Biochemist: This site mixes greasy side chains with charged and polar ones, so a binder has to cover the first kind without stranding the second away from water. What are the molecules?

Structural biologist: The target is a VapC family toxin from a type II toxin-antitoxin system of Conexibacter, and the binder is a helical minibinder of 63 residues. Every structure and outcome here is a prediction, with no binding measurement behind it.

Biochemist: The target sequence is: MVVDSSALLAIVSDEPEARQFSGALLRATDPLLSNVAFVECAQALVDRFGAVGATQLDHLVHALGLRRVPVDDALASAAADCCRSFGSGPAPAWLDAGGWISCALAHTLDRPLLFKGGDFLRTDVAVAC

The starting binder is: MSEKEKKKEKYKRRIENIVEIYREYGNKDFFLFLLESAALSMEIPDNLLDEMLDYLIEALKEI

In silico complex, binder last:
Amino acid sequence: MVVDSSALLAIVSDEPEARQFSGALLRATDPLLSNVAFVECAQALVDRFGAVGATQLDHLVHALGLRRVPVDDALASAAADCCRSFGSGPAPAWLDAGGWISCALAHTLDRPLLFKGGDFLRTDVAVAC
Amino acid sequence: MSEKEKKKEKYKRRIENIVEIYREYGNKDFFLFLLESAALSMEIPDNLLDEMLDYLIEALKEI
């Protein structure tokens, strides 16, 4: 399972999907978080809670056993290919760089993605929940 | 329901959900993370704080 920042932030914010996403992550073995998705979480939590937000992120990563994945040239190229395939045309996905990298990581590893947001459904990603 | 009662009920429901996740999965670190997140996110009025702490303590005794 690959986890996008959108799913983690839904848990932190106690959105309606939080319990479903929590259960999916607690059942997962080796859940993956791209380093760009990690930075997106850090930015959102620090913006909201200051320095304590960074501590919260560390606790979340530890508690769920999230494995951070670096963005190498191959993954960046795969993310650019996802953007070319799904980011234009008649029903484009409106994802940011972190969203494209999450999709590309899930696609490259043939693993489902845990996310929140309708734009991910405009890609070919396998849905984790 | 008054605004005070709505806030009290929202807090209780969030704590109930956190406790149920722990009962189902048993992950102590994630349980503590969810409690920390709830504490940082929720502004509890001073006149409700003792009642909400008592509720949390009673819920924790059943773990």

How do they meet?

Structural biologist: The binder's first helix runs past target D14, R19 and R27. Its second lays F30 and F33 on a largely hydrophobic patch that includes target L26 and L60.

Biochemist: The first round makes I18A, E36D, S41T and I63L. What happens?

Structural biologist: Predicted binding is improved, and this becomes the working design. On the second helix, T41 rests on target F49, which serine only grazed, plausibly thanks to its extra methyl. D36 lies against target H59 but gives up glutamate's hydrogen bond there and its contact with Q56. Binder positions 18 and 63 make no lasting contact, and no single mutation can be credited.

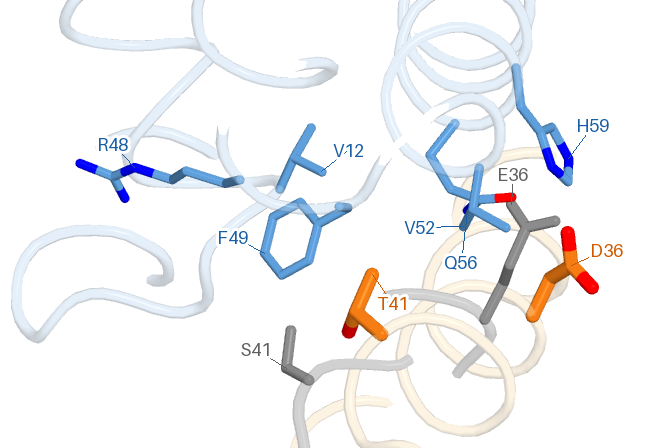
S41T and E36D near target F49, Q56 and H59, with old side chains gray, new ones orange and target residues blue. These views use one predicted model apiece and draw its polar contacts as dashes; only those that persist from model to model count as bonds in the text.

Biochemist: What about E20L, E24N and F30R?

Structural biologist: They are predicted to impair binding severely, and the model finds no reliable placement for the binder. F30 had nestled among target S22, L26, L60, A63 and L64, so a charge in that greasy hollow is my main suspect. However, E20L also removes a salt bridge to target R19.

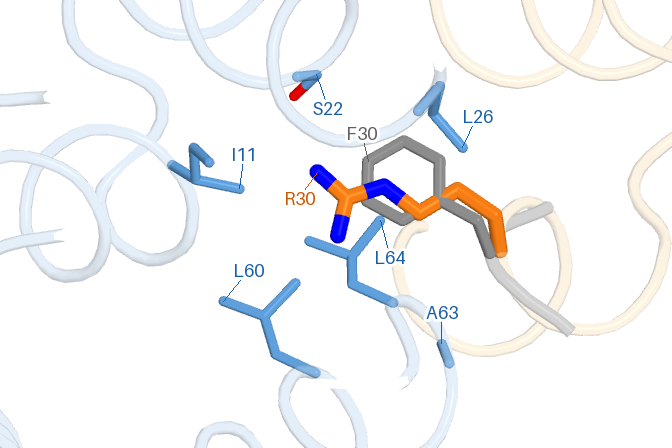
F30R overlaid on the earlier design's pose, beside target L26, L60, A63 and L64.

Biochemist: Next come R14Q, N17R and L40E.

Structural biologist: By the model, this variant is far less likely to bind. On the first helix, Q14 loses the salt bridge to target D14, while R17 picks one up but drops its hydrogen bond to R19. E40 sets a carboxylate against target V52, probably a poor trade for water.

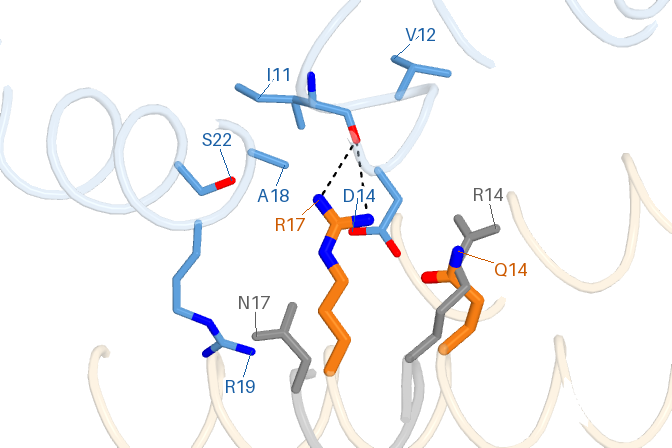
N17R and R14Q around target D14 and R19.

Biochemist: And N27I with L32V and S37A?

Structural biologist: Predicted binding is reduced. In the binder's loop, I27 still touches target L26, but lacks the amide that hydrogen-bonded to the backbone of A63. V32 gains contact with target H59, and A37 remains marginal. The missing polar link may outweigh the added packing.

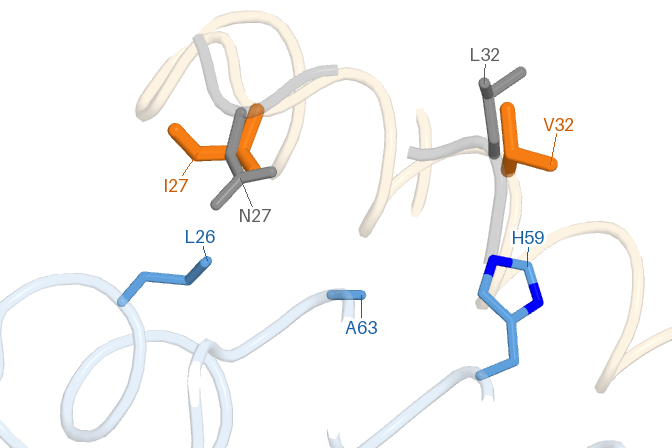
N27I and L32V with target L26, H59 and A63.

Biochemist: How do E20G, I21L and F33I fare?

Structural biologist: The model makes binding less likely. F33 spanned target I11, V12, Q56, H59 and L60, whereas the smaller isoleucine reaches only H59 and L60. G20 loses the salt bridge to target R19 and may loosen the helix, while L21 shifts from R19 to S22.

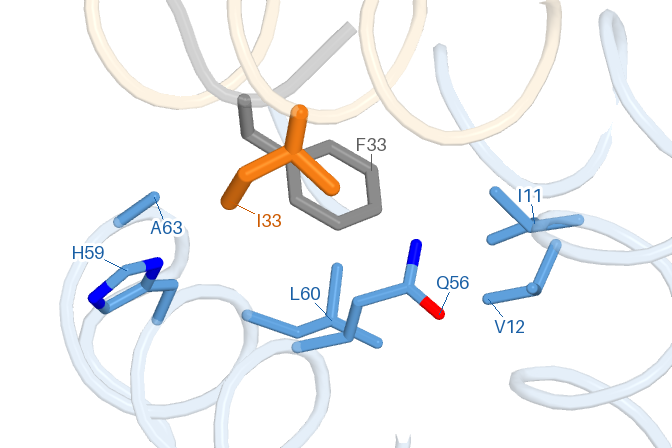
F33I among target I11, V12, Q56, H59 and L60.

Biochemist: What does S37N do alone?

Structural biologist: It is predicted to improve binding, and joins the working design. Serine hardly reached target V12 and Q56. Asparagine sits against V12 and hydrogen-bonds to both its backbone and Q56. A longer side chain that can donate and accept hydrogen bonds seems well suited to this gap.

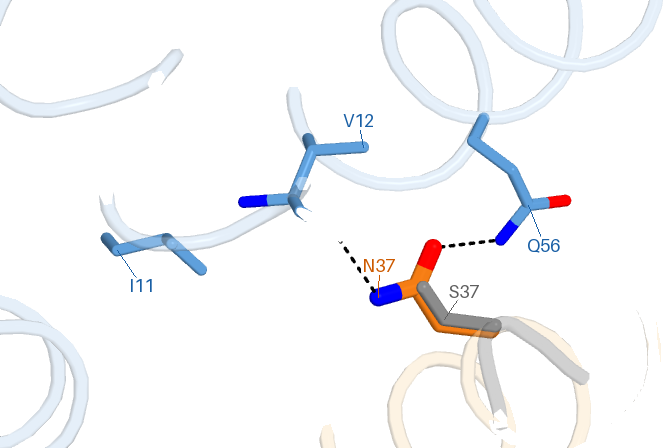
S37N beside target I11, V12 and Q56.

Biochemist: Now take R14K, E20D, F33Y and T41D.

Structural biologist: Predicted binding is sharply reduced. K14 and D20 lose their salt bridges to target D14 and R19. Y33 no longer packs against target I11 or Q56, perhaps because its hydroxyl fits poorly. D41 trades target F49 for a salt bridge to R48, and binder N37 loses its backbone hydrogen bond.

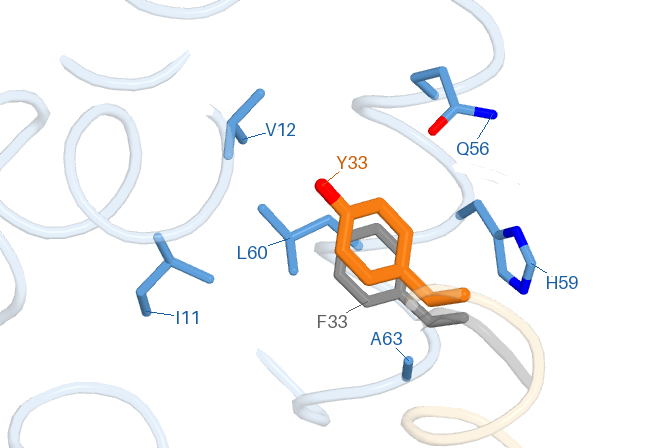
F33Y near target I11, Q56, H59 and L60.

Biochemist: What if R14K comes with D29Y and D36G?

Structural biologist: That combination is predicted to impair binding. Here K14 keeps the salt bridge to target D14, though not arginine's packing. Y29 adds target H62 to its contact with A63. G36 loses the hydrogen bond and packing that D36 now makes with target H59, and glycine could also destabilize the second helix.

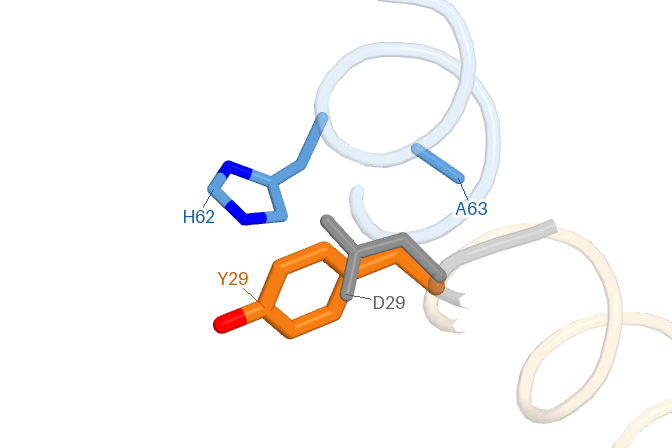
D29Y beside target H62 and A63.

Biochemist: What comes of E51D, Y55I and I57K?

Structural biologist: The binder is more likely to bind, by the model, so all three enter the working design. They lie on the third helix, with no persistent target contact before or after. The contacts don't explain this gain, although an effect on the binder's own fold is conceivable.

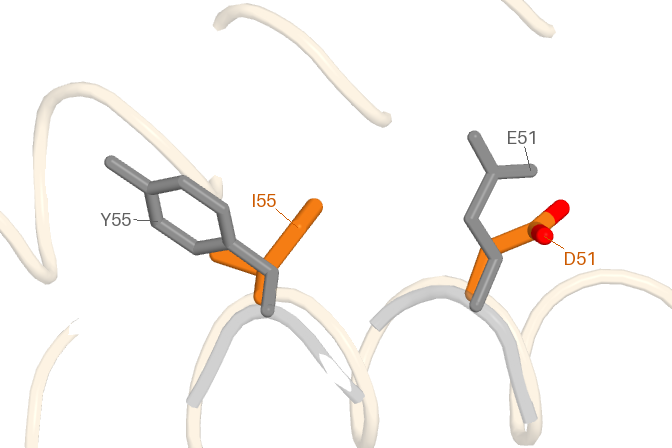
E51D and Y55I, with no target residue close enough to be drawn.

Biochemist: How about N17T, F30Y and F33M?

Structural biologist: Together they reduce predicted binding. Y30 keeps the phenylalanine's contacts and adds a hydrogen bond to target S22. But T17 loses its hydrogen bond to target R19, and M33 lets go of I11 and Q56. Flexible methionine may be a poor substitute for a broad ring.

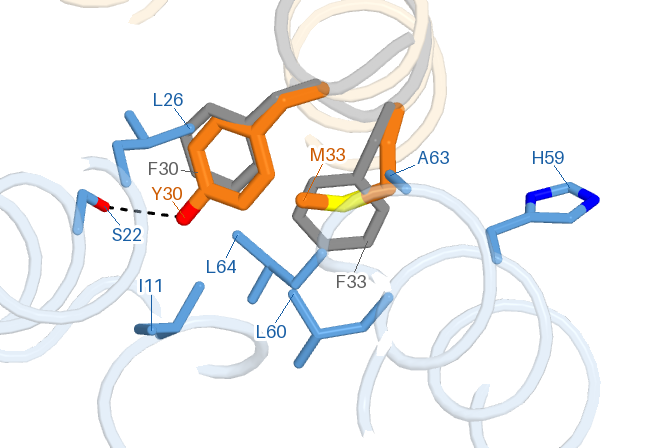
F30Y and F33M with target I11, S22, L26, H59 and L60.

Biochemist: E20R reverses a charge. What follows?

Structural biologist: Predicted binding is essentially unchanged, and the working design keeps E20. The salt bridge to target R19 gives way to two arginines lying together, and binder I21 loses contact with R19. I infer that the bridge adds little, perhaps because water screens it, so its loss is a weak explanation for the earlier setbacks.

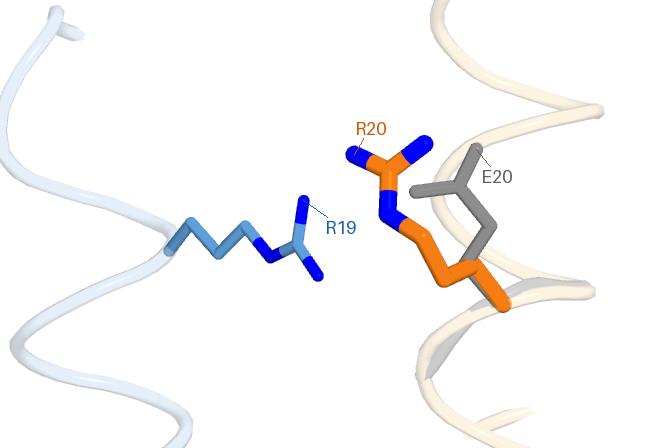
E20R next to target R19.

Biochemist: Then R14K, N17D, I21M and L32I?

Structural biologist: Binding becomes less likely in the model. D17 turns a hydrogen bond with target R19 into a salt bridge, M21 touches S22 as well as R19, and I32 stays peripheral. K14 again keeps its bridge to target D14 without the packing. That might matter, but the contacts offer no clear explanation.

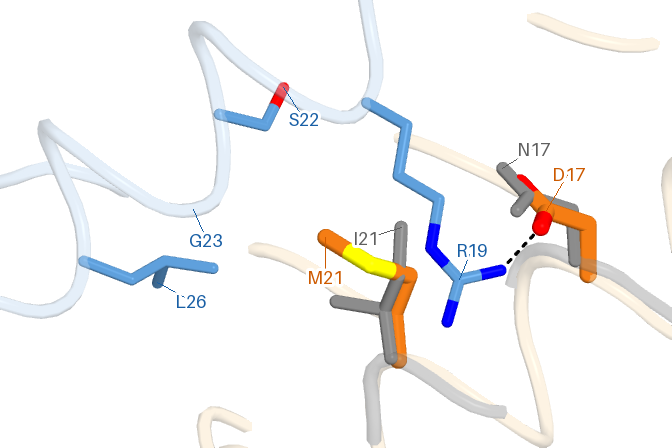
I21M and N17D near target R19 and S22.

Biochemist: What is the outcome for R14F, Y25Q, D36E and L40E?

Structural biologist: They are predicted to impair binding greatly. Y25, on the first helix, covered target G23, L26 and R27 and hydrogen-bonded to R27, while glutamine retains only L26. F14 touches target D14 but cannot pair with its charge, and E40 again meets hydrophobic V52. E36 still hydrogen-bonds to target H59, making it a less likely cause.

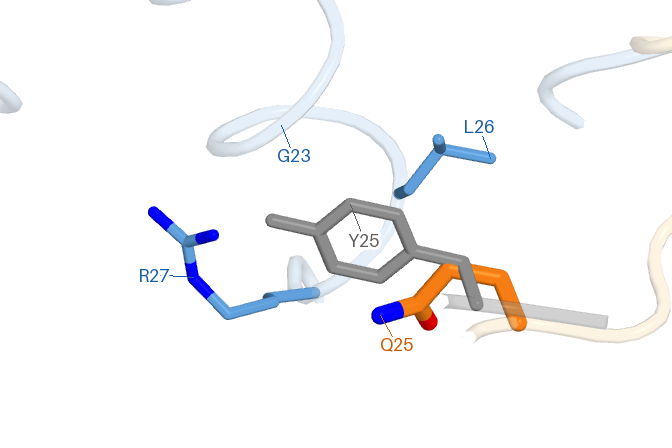
Y25Q beside target G23, L26 and R27.

Biochemist: And R14Y, F33I and D36Q?

Structural biologist: Predicted binding is much reduced. Y14 lies against target D14 with no salt bridge, I33 again falls short of I11 and Q56, and Q36 loses its hold on H59. Both helices give up contacts, and the costs may add up.

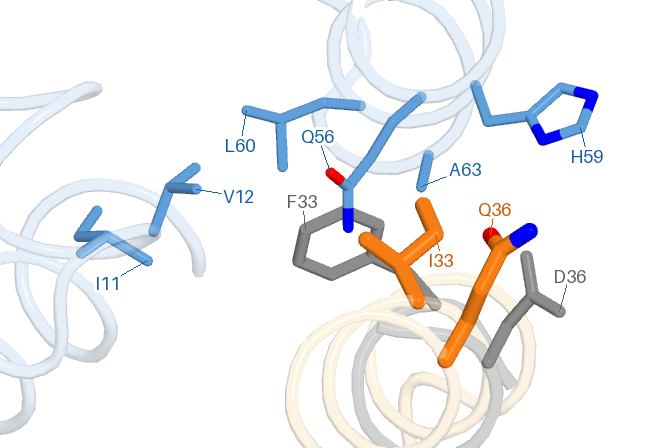
F33I and D36Q near target I11, Q56, H59 and L60.

Biochemist: What about D36S by itself?

Structural biologist: It leaves predicted binding about the same, so D36 stays. Serine packs less against target H59 but hydrogen-bonds to both H59 and Q56. A hydrogen bond here appears to matter more than a negative charge.

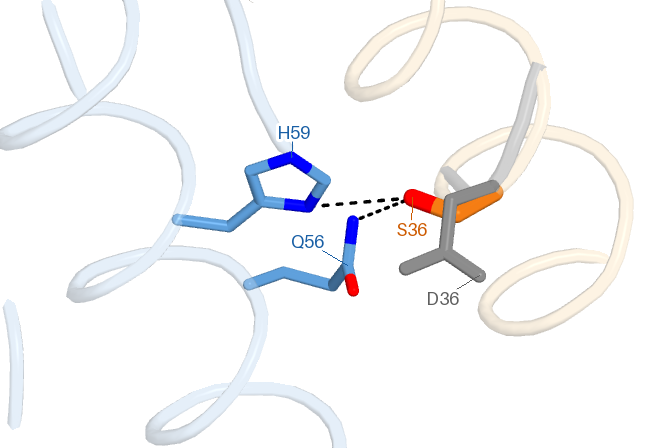
D36S with target Q56 and H59.

Biochemist: How do E24D, Y25L and T41A turn out?

Structural biologist: The model rates this variant far less likely to bind. D24 gains a salt bridge to target R19, but L25 keeps only L26, losing G23 and R27, and A41 scarcely reaches F49. Binder R14 also loses its bridge to target D14. Lost coverage at both ends of the interface probably outweighs the new charge pair.

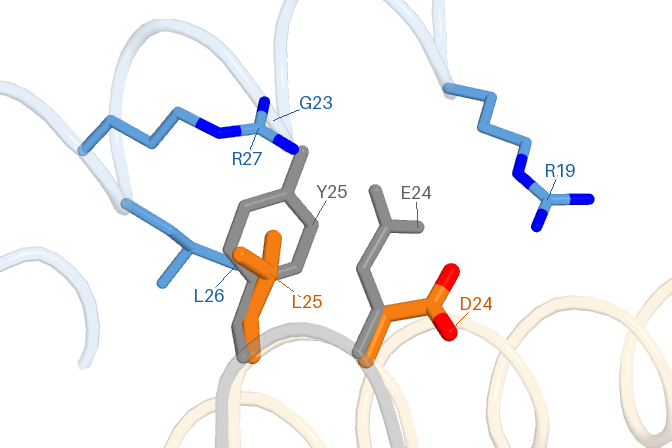
Y25L and E24D near target R19, G23, L26 and R27.

Biochemist: Which design is best overall?

Structural biologist: It is the one carrying I18A, E36D, S37N, S41T, E51D, Y55I, I57K and I63L. Its predicted binding is greatly improved over the start, and its interface is modelled with confidence.

Its sequence is: MSEKEKKKEKYKRRIENAVEIYREYGNKDFFLFLLDNAALTMEIPDNLLDDMLDILKEALKEL

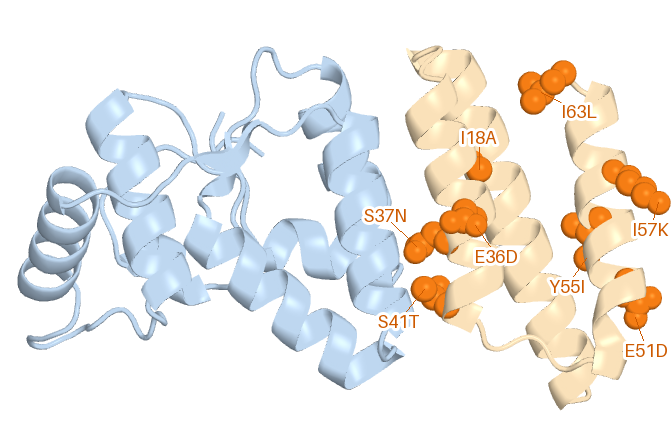
The final complex, with the target pale blue, the binder pale orange and side chains that differ from the start as orange spheres.

Biochemist: So what does this target want from a binder?

Structural biologist: The predictions favor an aromatic core: F30 among target L26, L60 and L64, F33 reaching from I11 to H59, and Y25 across G23, L26 and R27. Around it they favor arginine at binder position 14 facing target D14, a small hydrogen-bonding residue at 36 for H59, and threonine at 41 against F49. The clearest single gain is asparagine at 37, linking the target's V12 backbone to Q56.

They disfavor charges at binder positions 30 and 40, smaller side chains at 25 and 33, and glycine within the helices, though these lessons come from combined mutations and remain inferences. Extra salt bridges at the rim never rescue a variant, so the predictions favor keeping the aromatic packing and adding polar groups that reach a partner.